User: Which surface of the Bacillaceae DUF2487 family protein does this minibinder cover?

Target: MRWVAADVEMFQKAAEYVDTVIVPLLPVSFDAEMKQHASMAEFTGLLTTQLEKQFRGRIFLFPGFVYMKDEVDSLIALNHWENTLLEKQFHHIFYVTSDSSWRQREKDLKGNVLWIPSLSLDQMQDEQKRTIVEEQVKQLLPLFIELWNEK

Starting binder: MEPTPEQRRVLDALKEAYAQDKRALKEAREAGASKETIRKAVKAMLASFYALSEYWVEVVEKNNQ

Folding the sequences together gives this model.
């Protein structure tokens, strides 16, 4: 399930098997890190799109949670998303991000934080990007399976 | 983006560490281990995954220079 109107309509009608949501976590800044944050968003988007395809019918790929890098209350806002999603049919939340600050904040979340290192994509051809994304997805699939079995 | 023989040797070692931690988690669940033991095994598996991912990114970026 993707965040598009046709998929949302299908979800609302009869998607009881969709028990998992992926929430991309996307930092934004207007400083020296701006290009790095854009690369994070591009890579995370490619990766999570491919993850949704692998688990189609079980996963809802949510819109990215976008925050200013210096935003003090981003955890409070994310906790609100988290509580809302868990009040619905979702039993599993995966936060996918290249922002390493979330690795230290995992204890403050009920969902699972999956950190992926940032890559500089701007010099790569589309085939190179696809190959790199496919390799990372291959490494992530067993991790998803084990975390699903935890709950 | 072919890793060097040394890079591949390190990648293979990190993949094996991740595989060992996955197996340890599976075995702990099958043994009916405590919730705290399961939580620790999950954290170990995440740590080995992160170590593999960090090195893999370094290889990709180095070999693109």
């Amino acid at each position: 399930m993707r965040w598009v109107a046709a998929d949302v309509e299908m979800f609302q009608k009869a998607a009881e098997y969709v028990d998992t949501v992926i929430v991309p976590l996307l930092p934004v800044s207007f400083d020296a890190e701006m290009k790095q944050h854009a690369s994070m968003a591009e890579f995370t988007g490619l990766l999570t799109t491919q993850l949704e395809k692998q688990f189609r019918g079980r996963i809802f790929l949510f819109p990215g949670f976008v925050y200013m890098k210096d935003e003090v209350d981003s955890l409070i806002a994310l906790n609100h998303w988290e509580n809302t999603l868990l009040e619905k049919q979702f039993h599993h939340i995966f936060y996918v991000t290249s922002d390493s600050s979330w690795r230290q904040r995992e204890k403050d979340l009920k969902g699972n934080v999956l950190w992926i290192p940032s890559l500089s994509l701007d010099q790569m051809q589309d085939e190179q990007k696809r190959t790199i994304v496919e390799e990372q997805v291959k490494q992530l699939l067993p991790l998803f399976i084990e975390l699903w079995n935890e709950k | 983006m072919e890793p060097t023989p040394e890079q591949r040797r390190v990648l293979d070692a990190l993949k094996e560490a991740y595989a060992q931690d996955k197996r340890a988690l599976k075995e702990a669940r099958e043994a009916g281990a405590s919730k705290e033991t399961i939580r620790k095994a999950v954290k170990a598996m995440l740590a080995s995954f992160y170590a593999l991912s960090e090195y893999w990114v370094e290889v990709v970026e180095k070999n693109n220079q």

Advisor: Its two helices lie across the target's C-terminal helix, a strand around W115 and the loop that follows. All structures and outcomes here are model predictions, with no experimental test behind them. Each round makes substitutions in the parent, the best binder so far.

User: What do K22->G and Y50->E do? K22 rests on target P142, while Y50 touches target R103 and W115 and hydrogen-bonds to the strand's backbone.

Advisor: Computed binding goes up, and both are carried forward. G22 only grazes target E146, while E50 stays against target W115 and takes over binder E54's salt bridge to target R103. Charge pairing may help, but neither substitution is tried alone.

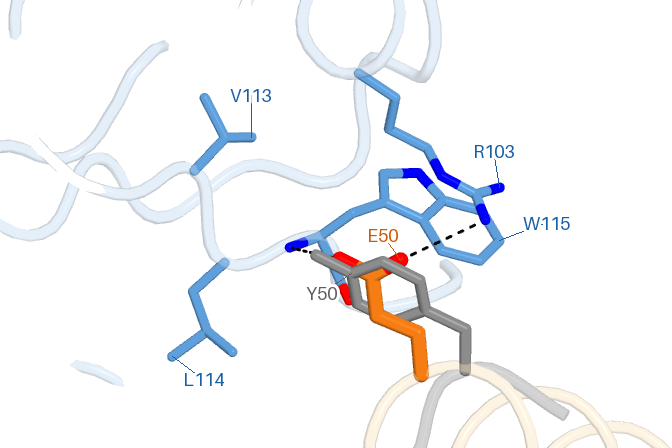
Y50->E beside target R103 and W115, with the old side chain gray, the new one orange and target residues blue. Here and below, any dashes link polar atoms that lie close in one sampled model; only those that persist from model to model count as bonds in the text.

User: And Y18->W with E50->V? Y18 touches target P142 and hydrogen-bonds to the backbone of Q139 and L143; E50 pairs with target R103.

Advisor: This variant ranks lower. W18 lies on target Q139 and P142, and V50 on target W115. Losing their hydrogen bonds and salt bridge probably costs something, although binder E54 regains its bridge.

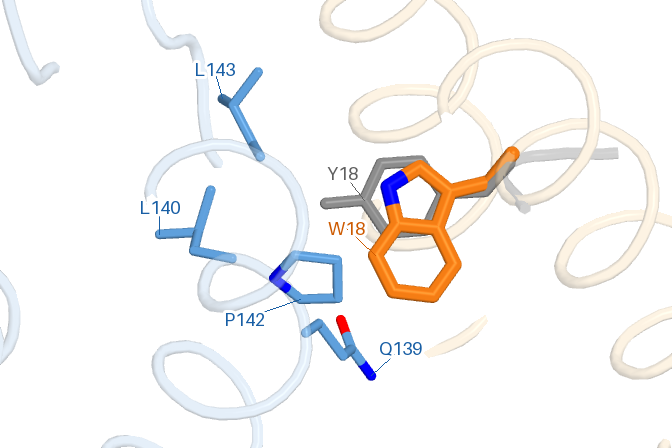
Y18->W near target Q139, P142 and L143.

User: What about K26->N with E54->F? K26 skims target E146, and E54 lies against target W115 and P117.

Advisor: Predicted affinity is far lower. The binder cannot be placed reliably, so no contacts explain the drop.

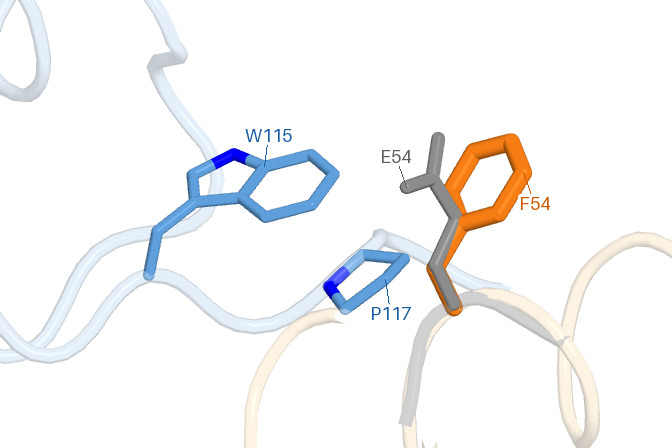
E54->F overlaid on the parent's pose, by target W115 and P117.

User: How does M45->F fare, where methionine meets target P142, L143 and E146?

Advisor: It is predicted to be neutral, so the parent stays. The ring meets the same residues, suggesting methionine already covers this patch adequately.

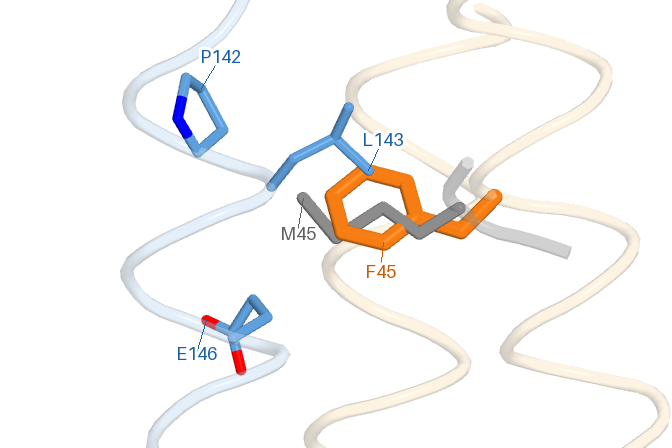
M45->F against target P142, L143 and E146.

User: V42 touches target L147, and V57 target P117 and L119. What happens with V42->Y and V57->M?

Advisor: Computed binding goes down sharply, and no dependable pose emerges. Both side chains grow, so crowding is possible, but neither can be singled out.

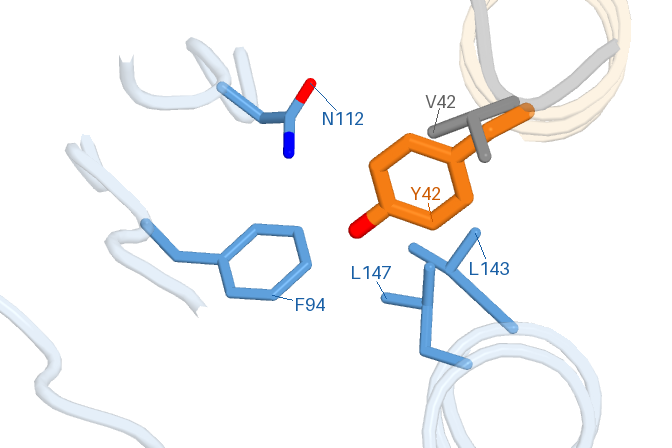
V42->Y overlaid on the parent's pose, near target N112 and L147.

User: And F49->W? F49 sits among target L114, I116, Q139 and L140.

Advisor: The substitution is predicted to be deleterious. W49 trades target I116 for Q136, and binder E54 leaves target P117. The larger ring probably fits this mostly hydrophobic site less well.

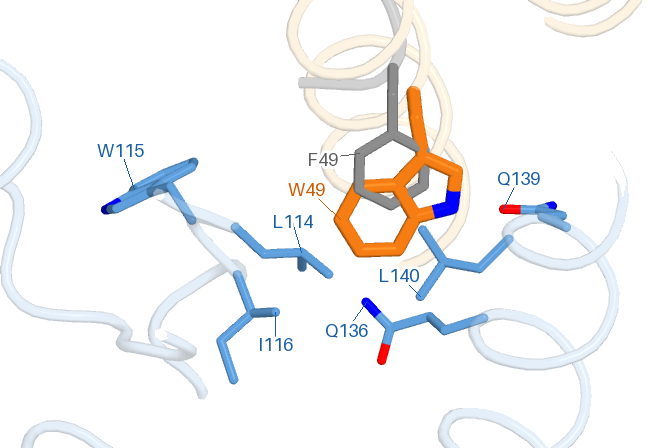
F49->W among target L114, I116, Q136 and L140.

User: What if L25->F accompanies M45->F? Both old residues touch target E146, and M45 also meets target P142 and L143.

Advisor: The pair ranks about level with the parent and is not kept. F25 extends to target L147 and E150, while F45 lacks the contact with target P142. The wider reach brings no evident gain here.

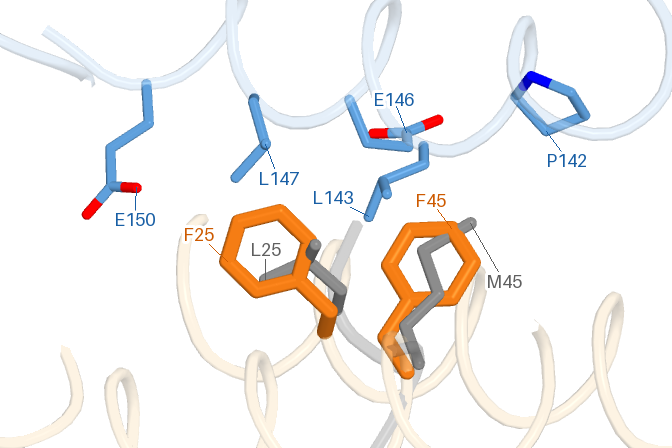
L25->F and M45->F along target L143, E146, L147 and E150.

User: L46 lies against target N112 and L143. What does L46->F do?

Advisor: Predicted affinity is essentially unchanged, and leucine stays. F46 adds target V113, L114 and L147, so touching more residues need not mean fitting better.

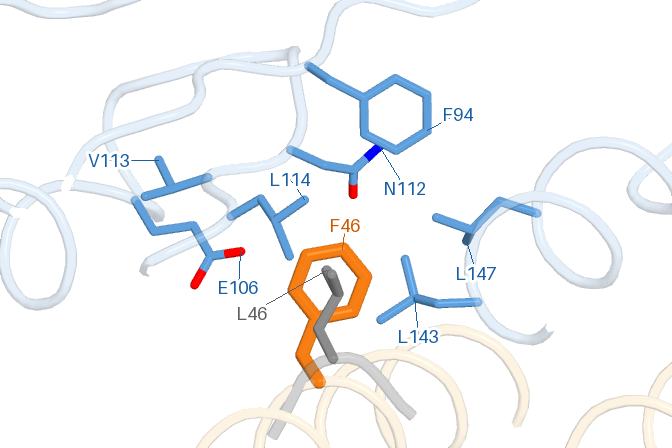
L46->F near target N112, L114, L143 and L147.

User: How about F49->Y with V57->E, at the positions facing target I116 and L140, and P117 and L119, respectively?

Advisor: They rank far lower, without a trustworthy pose. Putting a hydroxyl and a charge against nonpolar surfaces could be costly, since both must shed water, but that is an inference.

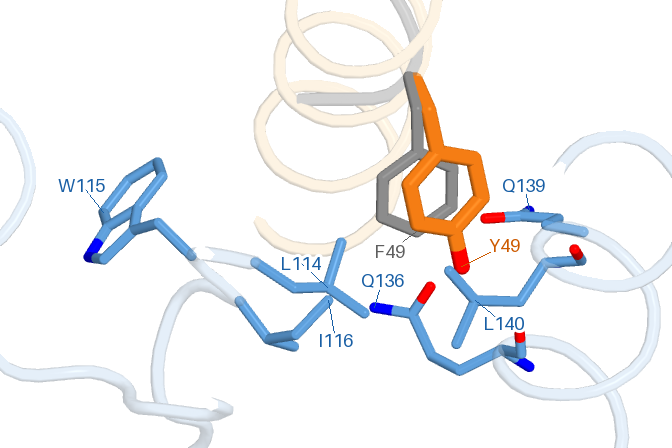
F49->Y overlaid on the parent's pose, among target L114, I116 and L140.

User: And Y18->K, replacing the tyrosine that contacts target Q139, P142 and L143?

Advisor: Computed binding holds about steady, and the parent remains. K18 touches target Q139 and still hydrogen-bonds to its backbone, while binder R39 gains a bond to the backbone of target K110. The ring seems dispensable in this parent.

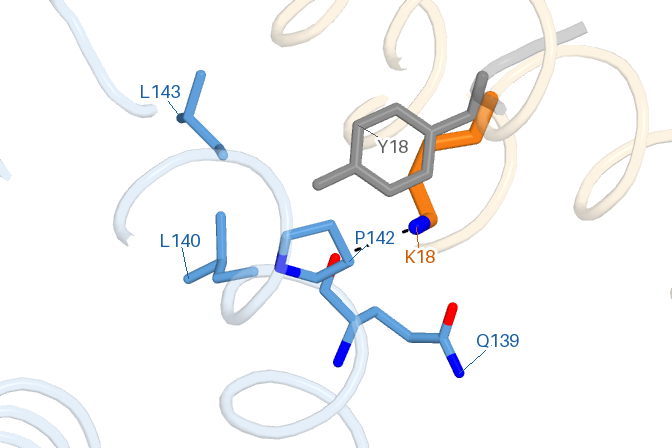
Y18->K beside target Q139, P142 and L143.

User: What of L46->W with V57->N? The leucine meets target N112 and L143, the valine target P117 and L119.

Advisor: Together they are predicted to be neutral, and neither is kept. W46 spreads over target V113, L114, L143 and L147. N57 hydrogen-bonds to the backbone of target P117 and S118, which may offset the cost of its polarity.

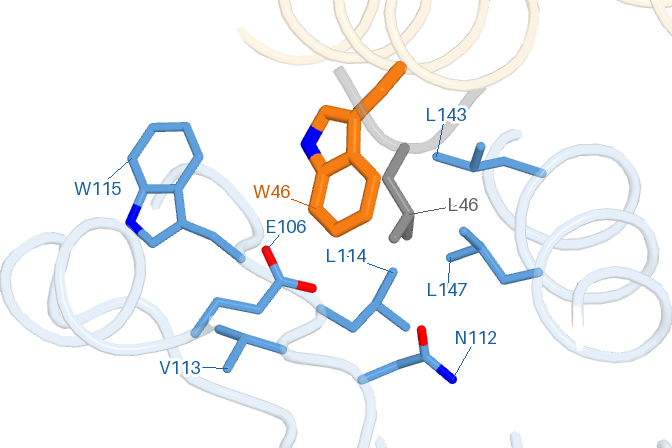
L46->W near target V113, L114, L143 and L147.

User: And L46->V, at that same spot by target N112 and L143?

Advisor: Predicted affinity is much higher, making this the parent. V46 touches only target L143, but binder Y18 now leans on that leucine too, and binder W56 gains target L119 and Q139. Since larger rings made little difference here, a shorter side chain may let the neighbouring residues settle more snugly.

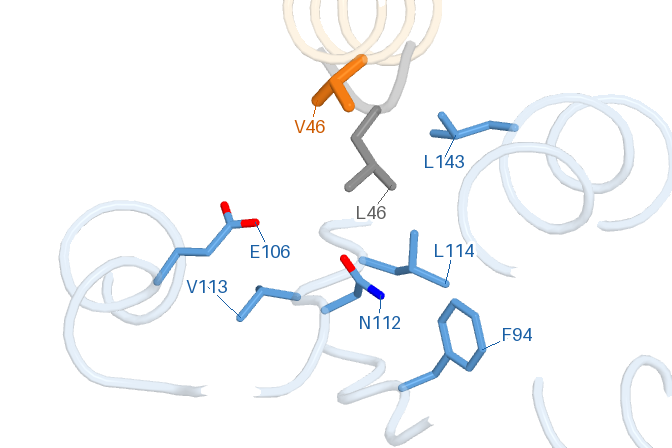
L46->V beside target N112 and L143.

User: What follows from Y18->N and E61->S? Y18 engages target Q139, P142 and L143, and E61 rests on target L119.

Advisor: Computed binding goes down. N18 scarcely reaches target Q139, S61 only brushes target L119, and binder W56 loses target L119 and I132. The replacements may be too short, though their effects cannot be separated.

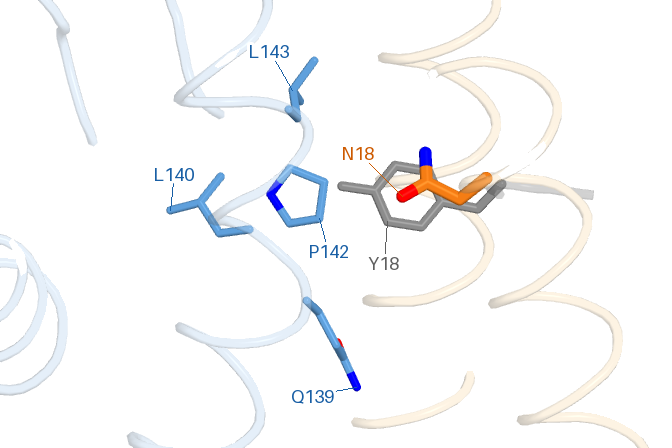
Y18->N near target Q139, P142 and L143.

User: Suppose that tyrosine changes by Y18->K, together with N64->H, where asparagine lightly brushes target M124, Q128 and I132?

Advisor: The combination is predicted to be strongly deleterious, with no reliable placement to explain why. Y18->K was neutral earlier, which casts suspicion on H64, but the parent has since gained V46.

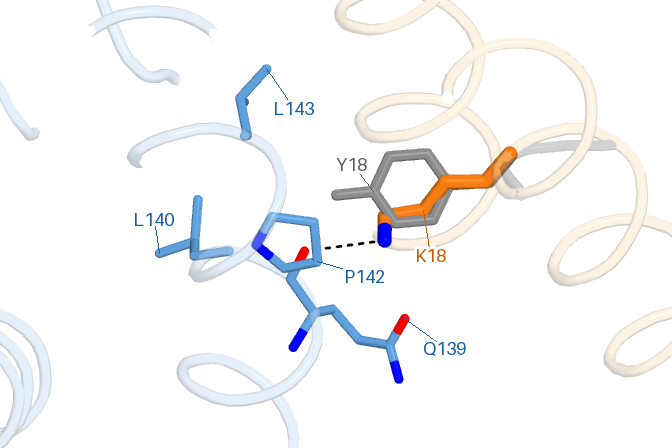
Y18->K with target Q139, L140, P142 and L143.

User: What about L25->F with V42->K? L25 touches target E146, and V42 now hardly reaches target L147 and E150.

Advisor: This variant ranks higher and becomes the parent. F25 covers target E146, L147 and E150. K42 lies along target L147, hydrogen-bonds to N112 and forms a salt bridge with E150. Lysine plausibly suits this edge, with a nonpolar stem for the leucine and a charged tip for the polar partners. L25->F brought no gain alongside M45->F, which points toward K42 without isolating it.

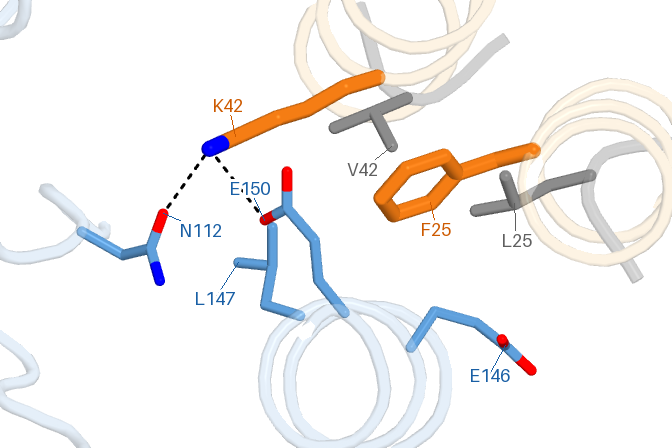
V42->K and L25->F by target N112, E146, L147 and E150.

User: And K42->I with V57->F, given lysine's links to target N112 and E150, and valine's place on target P117 and L119?

Advisor: Predicted affinity is lower. I42 retains only target L147, while F57 adds target F43, I116, I132 and Q136. The lost polar bonds may be responsible, or the ring may disturb nearby packing, as binder F49 loses target L143.

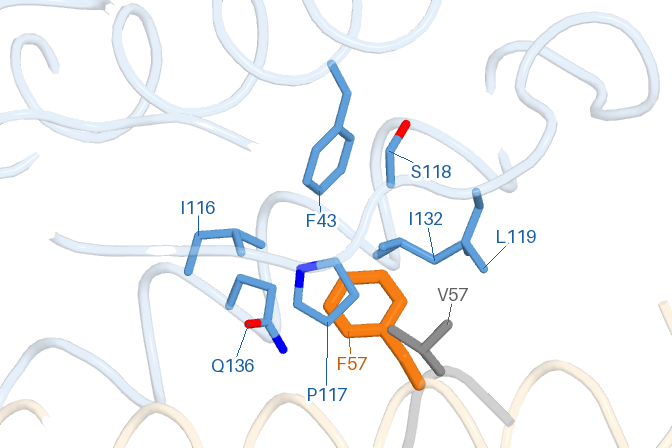
V57->F among target F43, P117, L119 and I132.

User: Which design ranks highest overall?

Advisor: The one carrying K22->G, L25->F, V42->K, L46->V and Y50->E, which ranks far higher than the start.

Its sequence: MEPTPEQRRVLDALKEAYAQDGRAFKEAREAGASKETIRKAKKAMVASFEALSEYWVEVVEKNNQ

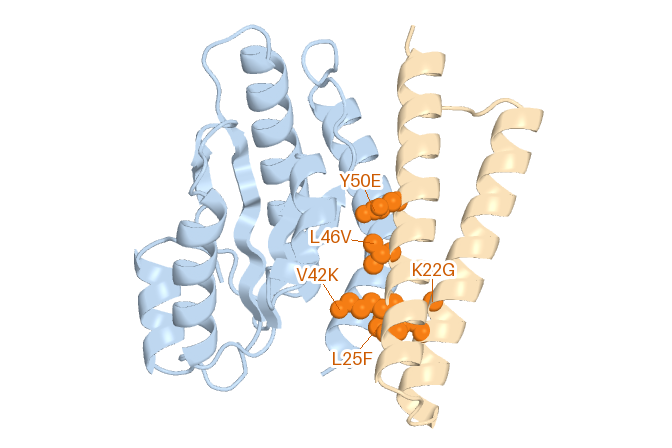
The whole final complex, with the target pale blue, the binder pale orange and side chains that differ from the start as orange spheres.

User: What does this target want from a binder?

Advisor: The predictions favor a hydrophobic centre bordered by matching charges. On the binder's second helix, M45 and a small V46 cover target L143, F49 fits by target I116 and L140, W56 lies along target I132 and Q136, and V57 and V60 meet target L119. Binder S53 adds a hydrogen bond to target Q136.

At the edges, they favor the acidic binder residues E50 and E54 facing target R103, and the basic R29 and K42 facing target E146 and E150. On the first helix, F25 covers target L147, and position 18 seems best served by a side chain that can hydrogen-bond to the backbone of target Q139.

They argue against tryptophan at binder position 49 and show no reward for extra bulk at 45 or 46. More tentatively, since the evidence comes from paired substitutions, they discourage removing the charges at 42, 50 or 54, or placing a large or charged residue at 57.